# Substitutions in a minibinder against an Rrf2 family regulator

The target was an Rrf2 family transcriptional regulator from Christensenella hongkongensis.

Target sequence: MRFQLKTDYALRILIYMSEKKNGQIREGNHLKITTSELADNLKISQIYMMKILRDLKDAKIVYSIQGSLGGYSLYKDAEDITVYDVVESVEGKIEIFTCRYGERAQRTQLECPYTCAENCRIYTALEKMEQNVINDLKKLTVADLCGANTGRKQELQVR

Starting binder sequence: MPLYDPPNSPTNRIILEAMRAVDDYLDRYPPSPEERARGDRIEDALVDLGAAAYDEALARRRRQ

Here is the predicted structure of the unmutated complex.
């Protein structure tokens, strides 16, 4: 799905920036990463990269640095950025399971083809599953994803 | 999306400049939620245009 792809790239951007920031802090440098550097290292078009970075900037996860060199830096530490925050920033409100009928529908009041009571078991089961997904996303941070991908990728390349 | 576009194609540069102009405008004039949604649609259209331009360029090279 297209919204899942956007999330994947957003996470990769933030992991790259977080790991680069950690290296530069040890050297006393301030982080500034250009869209060209991100695109080349992550194999994402610069145009698509800027769209994702706009979403992350609007959510105050990253900020842009003005000037001819242009670039981005992290607004929050990786430990403070949940995967839920990232998903919400680039996909919007998570609505995995949405009823299209009756009072639960936000846009229409279509008559439900199933004569369910007001306690629809389909809707209740799907809403519970959606909430479980949301809760799991809130338990993961960008920091939890750092190191594992870089270490695994480096290890695989050595093999 | 396997499309890692070659940098610096003339069409890509024009579209990238349009993206930067929209981005700079939104930074200088913070939008309402509805204005942000319109900005998002504009940027999505520019992304789609870039992908289409790349596909067209690739198809032309295969015909040559």
């Amino acid at each position: 799905m297209r919204f899942q792809l956007k999330t994947d790239y957003a996470l990769r951007i933030l992991i790259y920036m977080s790991e680069k920031k950690n290296g530069q802090i040890r050297e006393g440098n301030h982080l500034k990463i250009t869209t060209s550097e991100l695109a080349d290292n992550l194999k994402i078009s610069q145009i698509y990269m800027m769209k994702i970075l706009r979403d992350l900037k609007d959510a105050k996860i990253v900020y842009s640095i003005q000037g001819s060199l242009g670039g981005y830096s992290l607004y929050k530490d990786a430990e403070d950025i949940t995967v839920y925050d990232v998903v919400e920033s680039v996909e919007g409100k998570i609505e995995i399971f949405t009823c299209r009928y009756g009072e639960r529908a936000q846009r229409t009041q279509l008559e439900c083809p199933y004569t369910c009571a007001e306690n629809c078991r389909i809707y209740t089961a799907l809403e519970k599953m959606e909430q479980n997904v949301i809760n799991d996303l809130k338990k993961l941070t960008v920091a939890d994803l750092c190191g594992a991908n870089t270490g695994r990728k480096q290890e695989l390349q050595v093999r | 999306m396997p499309l890692y576009d070659p940098p610096n194609s003339p069409t890509n540069r024009i579209i990238l400049e349009a993206m930067r102009a929209v981005d700079d405008y939104l930074d200088r004039y913070p939008p309402s939620p509805e204005e942000r949604a319109r900005g998002d649609r504009i940027e999505d259209a520019l992304v789609d245009l870039g992908a289409a331009a790349y596909d067209e360029a690739l198809a032309r090279r295969r015909r040559q």

All structures, and all gains or losses in binding, were computed rather than measured.

## The two binder helices

The first mutant was M1Y+D23L+D27G. Binder M1 had grazed target Y9, while D23 and D27 in helix 1 had formed salt bridges with target R54 and K57. The mutant merited a look because it impaired predicted binding, leaving the starting design as the reference. It could not be placed reliably, plausibly because both carboxylates facing the basic pair were gone.

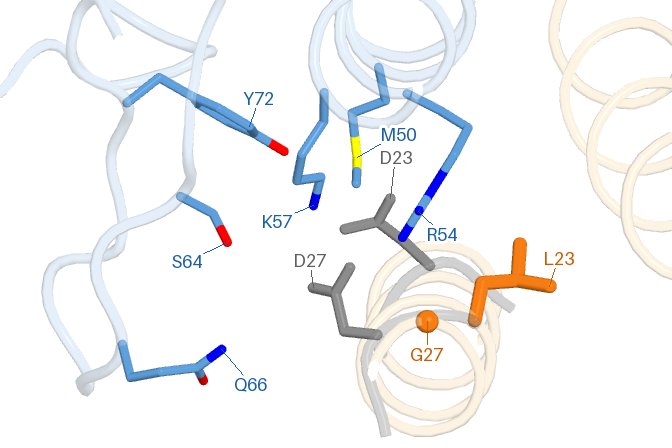
D23L+D27G overlaid on the reference pose near target M50, R54 and K57, with old side chains gray, new ones orange and target residues blue. Each close-up shows one of several predicted models, with close polar atoms joined by dashes; only those that persist from model to model count as bonds in the text.

D5L+E43M replaced a loop aspartate lying against target S45 and a helix 2 glutamate paired with target K51. For this mutant, predicted affinity improved, and it became the reference. Binder M43 rested against target K51 and R54, whereas binder L5 found no lasting partner and Y4 lost contacts with target D40 and K43. Methionine probably suited the aliphatic stems of the basic side chains, although its effect was not isolated.

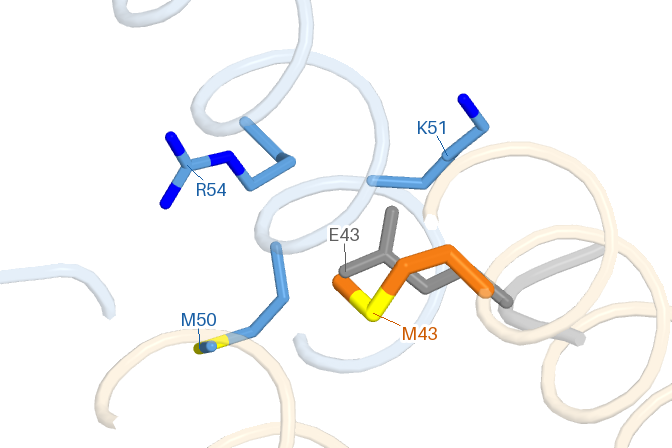
E43M beside target M50, K51 and R54.

L3V+R20F changed a loop leucine with no regular partner and a helix 1 arginine resting on target M50. The predicted verdict was steady binding, so the reference stayed. Binder V3 made a backbone hydrogen bond with target S45, and F20 met target M50 and S68, without evident net benefit.

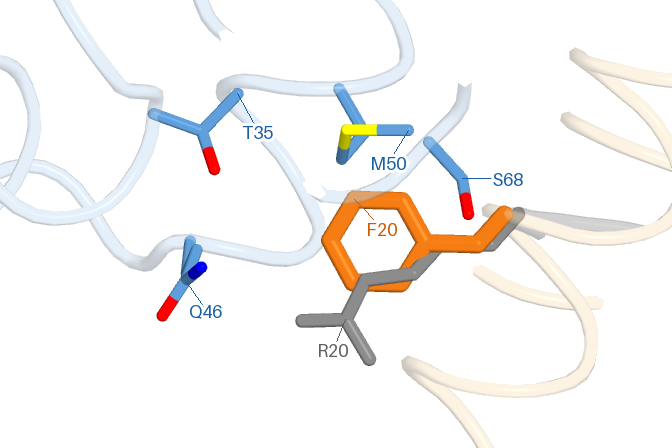
R20F beside target T35, Q46, M50 and S68.

Consider L26I+M43A, where both original residues had leaned on target R54, and the methionine also on K51. It hurt predicted binding severely. No dependable pose emerged; alanine may have been too short to cover those side chains, and β-branched isoleucine may have fitted helix 1 poorly.

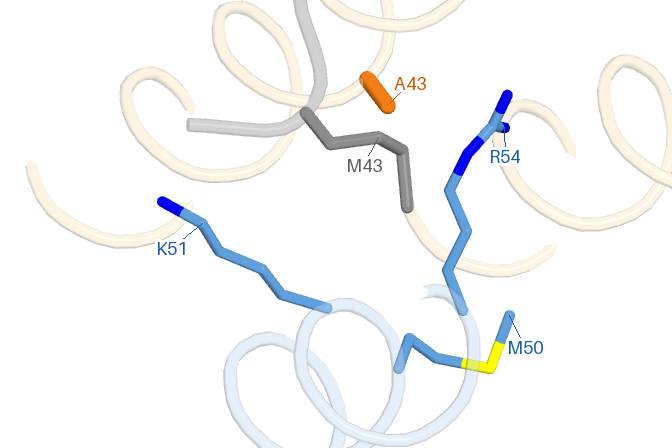
M43A beside target M50, K51 and R54.

R36T+D40P altered helix 2, where R36 had touched target D58, and D40 had paired with target K51 near the acidic D55 and D58. The mutant was notable for impairing predicted binding. Binder T36 lost touch with the target and P40 only brushed it, although P2 and D44 gained contacts with target L5 and K51, respectively. Proline removed a salt bridge and may also have distorted the helix.

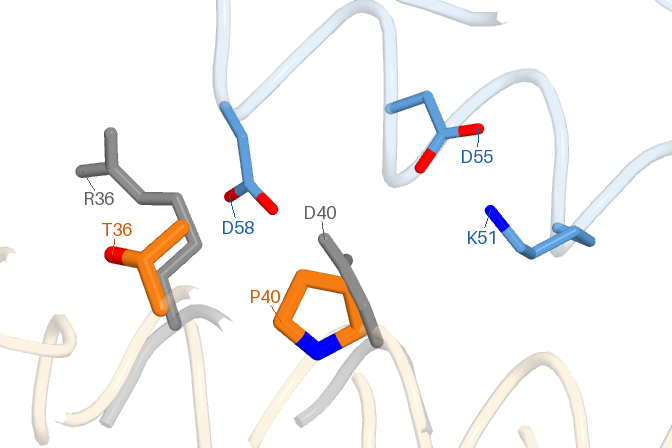
R36T+D40P beside target K51, D55 and D58.

## The N-terminal loop and the nonpolar contacts

M1Q+L26Q replaced residues lying against target K43 and R54, respectively. For this mutant, predicted affinity declined. Binder Q1 hydrogen-bonded to target Y9 and the K43 backbone, while Q26 and D40 made polar contacts with target R54. However, binder D23 lost its backbone hydrogen bond with that arginine, D27 its salt bridge to it, and M43 its contact with target K51. The new interactions apparently did not repay those losses.

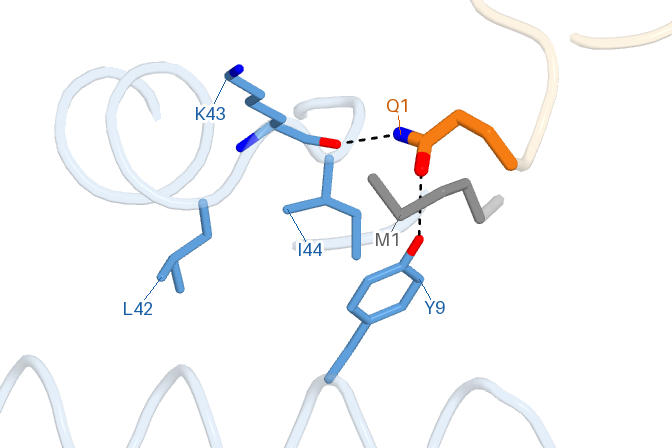
M1Q beside target Y9, L42, K43 and I44.

In M1T+V47W, the original methionine had touched target K43, and the helix 2 valine had sat against target I47 and K51. The predicted verdict was much weaker binding. The binder's position became uncertain, perhaps because tryptophan was too large for the valine's space.

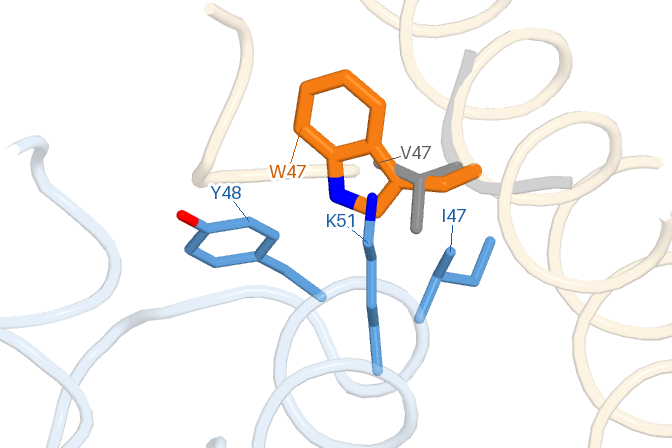
V47W beside target I47, Y48 and K51.

Take L16M+R36Y+M43W. Binder L16 had contacted target Q46 and I47, R36 had met target D58, and M43 had covered target K51 and R54. The combination greatly hurt predicted binding. No credible complex resulted, and the two aromatic rings added to helix 2 may have crowded the interface.

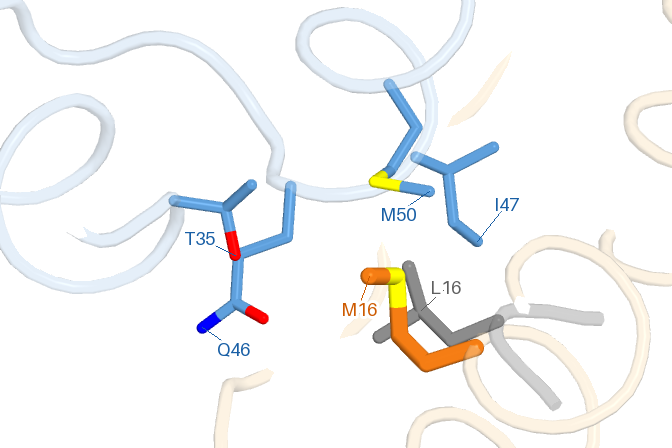
L16M beside target T35, Q46, I47 and M50.

N12W+D23W+M43R replaced an asparagine grazing target I47, the aspartate bridging target R54 and K57, and the methionine over target K51 and R54. It deserved attention because it sharply impaired predicted binding. The pose was unresolved, but removing an acid and adding an arginine near these basic residues was probably unfavorable.

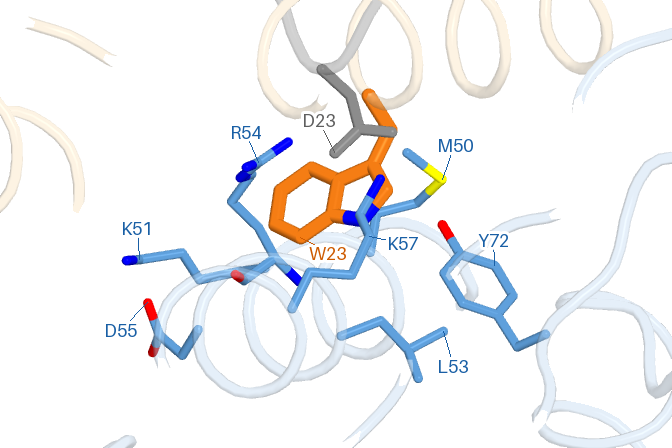
D23W overlaid on the reference pose near target M50, R54 and K57.

M19Y+D23W+M43Q changed the same aspartate and methionine, together with binder M19, which had nestled among target I47, M50 and K51. For this mutant, predicted affinity declined steeply. No trustworthy contacts could be assigned, though extra bulk and lost salt bridges were both plausible causes.

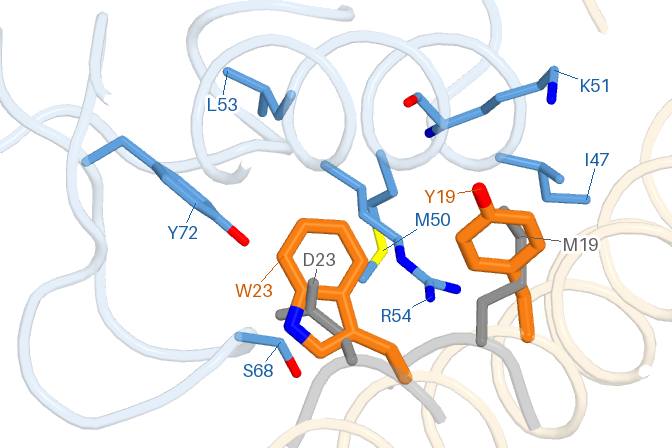
M19Y+D23W beside target I47, M50, K51 and R54.

## The charged surface around target R54 and D58

In P2M+R36H, the proline had skimmed target Y9 and the arginine had lain against target D58. The predicted verdict was essentially unchanged binding, and the reference was kept. Binder M2 had no persistent contact, but H36 touched and hydrogen-bonded to target D58, suggesting that histidine could stand in for arginine.

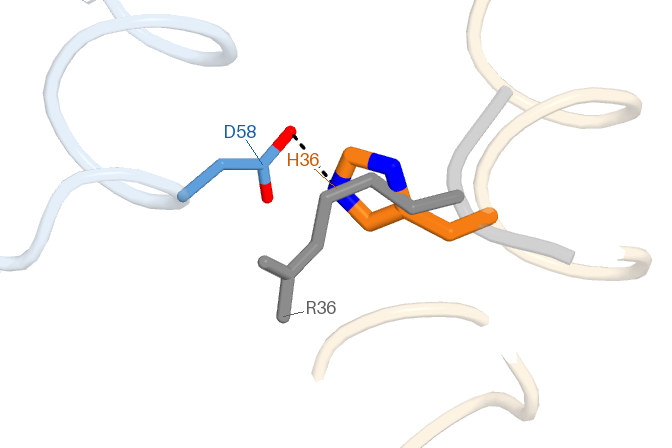
R36H beside target D58.

Consider D23V+D24Y. Binder D23 had paired with target R54 and K57, whereas D24 had scarcely reached target Q66. The substitutions hurt predicted binding badly. The mutant had no well-defined pose, and the lost salt bridges offered a likelier explanation than the change to a marginal contact.

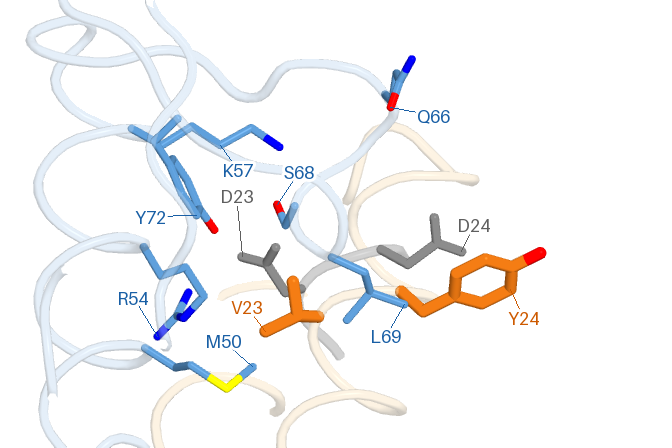
D23V+D24Y beside target R54, K57 and Q66.

L5D+A21V+D40H changed two residues without lasting target contacts, plus the aspartate paired with target K51 near D55 and D58. It merited a look because it improved predicted binding, becoming the reference. Binder H40 hydrogen-bonded to target K51, D55 and D58 and lay against R54. The restored binder D5 only grazed target S45, and V21 had no steady partner. Elsewhere, binder P2 and R20 reached target L5 and L69, respectively, while R36 approached the like-charged target R54. Relief of repulsion between acids at position 40 was a likely, though unisolated, reason for the gain.

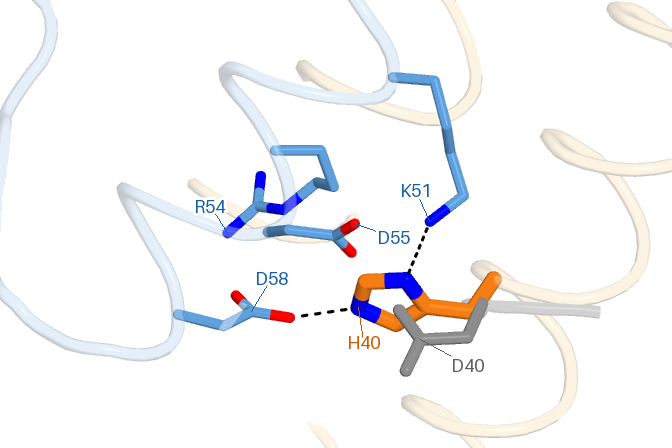
D40H beside target K51, R54, D55 and D58.

## The target helix from Q46 to D58 and its flanks

In Y4F+M19D+D24Y, binder Y4 had hydrogen-bonded to target D40 and touched K43 and I44. Binder M19 had sat among target I47, M50 and K51, and D24 had brushed target G67 and S68. For this mutant, predicted affinity fell greatly. It could not be positioned with confidence, plausibly because a carboxylate at position 19 was costly to bury against nonpolar side chains.

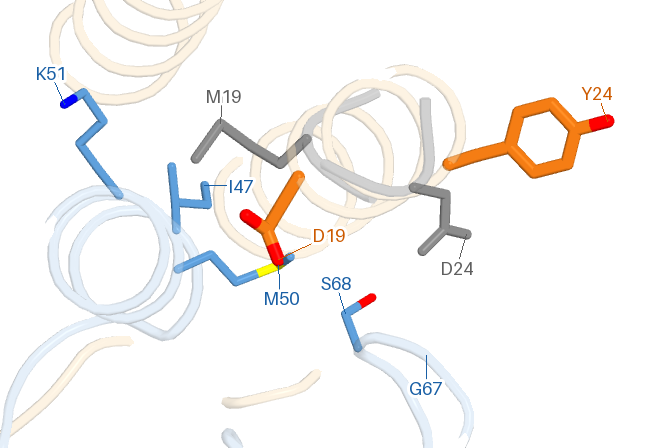
M19D+D24Y overlaid on the reference pose near target I47, M50, K51, G67 and S68.

L26P+V47S replaced the leucine against target R54 and the valine now against target Y48 and K51. The predicted verdict was far poorer binding. No reliable arrangement was found; proline may have disrupted helix 1, while serine offered less nonpolar surface.

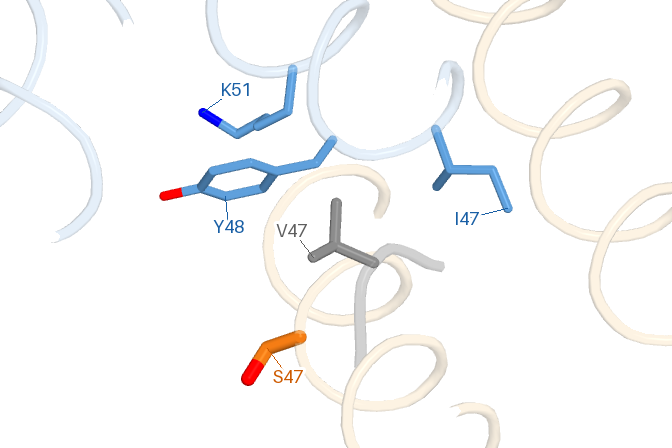
V47S overlaid on the reference pose near target I47, Y48 and K51.

Take M1Q+D27G+R36D. Binder M1 had grazed target L5, D27 had engaged target R54, K57 and S64, and R36 had formed a salt bridge with target D58. The combination strongly hurt predicted binding. The pose was uncertain, but glycine removed a well-connected carboxylate, and the new aspartate probably repelled target D58.

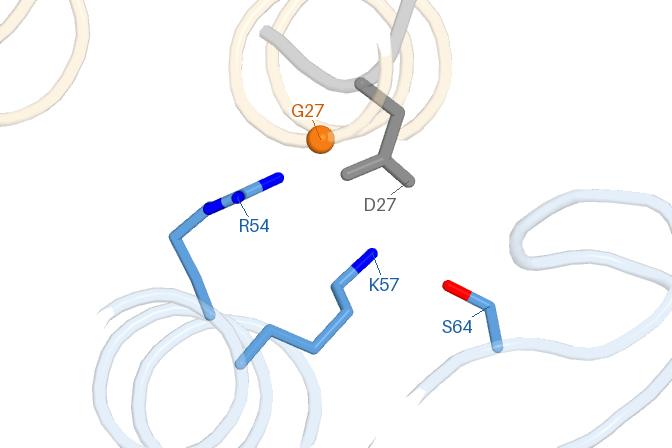
D27G overlaid on the reference pose near target R54, K57 and S64.

Y4R+R20F replaced the tyrosine contacting target D40, K43 and I44 and the arginine against target M50 and L69. It was of interest because it hardly moved predicted binding, and the reference stayed. Binder F20 covered target M50, S68 and L69, and D23 gained a hydrogen bond to target S68. Binder R4 had no stable partner, and P2 left target L5 and Y9, so gains and losses may have cancelled.

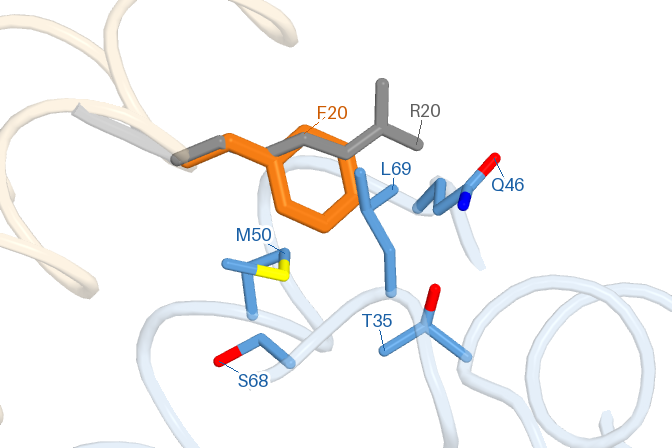
R20F beside target M50, S68 and L69.

L26R+V47S replaced the leucine resting on target R54 and the valine touching target Y48 and K51. For this mutant, predicted affinity dropped sharply. No convincing complex emerged. Arginine may have repelled target R54, although the serine, shared with L26P+V47S, could also have been responsible.

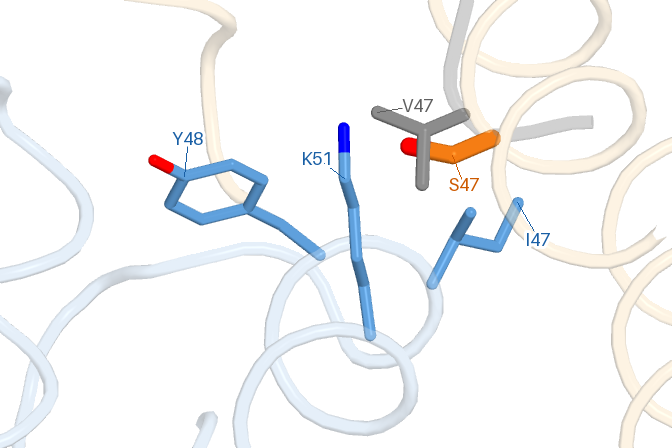
V47S beside target I47, Y48 and K51.

In N12K+R20F, the asparagine had lightly touched target I47 and the arginine had lain on target M50 and L69. The predicted verdict was improved binding, and the mutant became the reference. Binder K12 only skimmed target Q46, while F20 again covered target M50, S68 and L69. Binder D5 gained hydrogen bonds to target S45 and the Q46 backbone, although H40 lost its bond to target D55 and P2 left target L5 and Y9. Better anchoring through D5 may have helped. Both earlier mutants containing R20F had been neutral, so phenylalanine alone could not be credited.

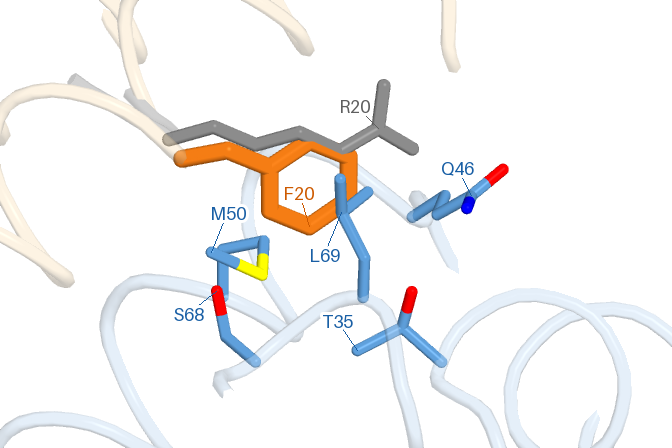
R20F beside target Q46, M50, S68 and L69.

## The interface as a whole

The best design carried N12K+R20F+A21V+D40H+M43 in place of the starting residues, the methionine coming from E43M. It had a confidently modelled interface and was predicted to bind far better than the starting design.

Final binder sequence: MPLYDPPNSPTKRIILEAMFVVDDYLDRYPPSPEERARGHRIMDALVDLGAAAYDEALARRRRQ

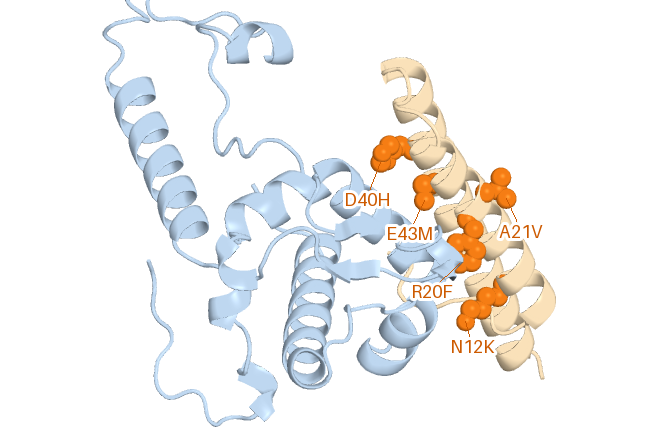
The final complex, with the target pale blue, the binder pale orange and side chains that differ from the start as orange spheres.

The predictions favored a nonpolar binder face, with I15, L16, M19 and V47 covering target I47, Y48, M50 and K51, and with L26 and M43 against target R54. Position 20 accepted arginine or phenylalanine over target M50. Around this face, they favored carboxylates at binder positions 23 and 27 for target R54 and K57, histidine at 40 between target K51 and D58, and arginine or histidine at 36 for target D58. In the final model, binder D44 also paired with target K51, while L3 and D5 held the loop against target S45.

The predictions disfavored mutants that removed the acids at binder positions 23 or 27, put proline in a helix, or placed charged, polar or much larger residues at 19, 26, 43 or 47. The mutant with isoleucine at 26 and alanine at 43 also fared poorly. Because every mutant combined substitutions, these preferences at single positions remained inferences.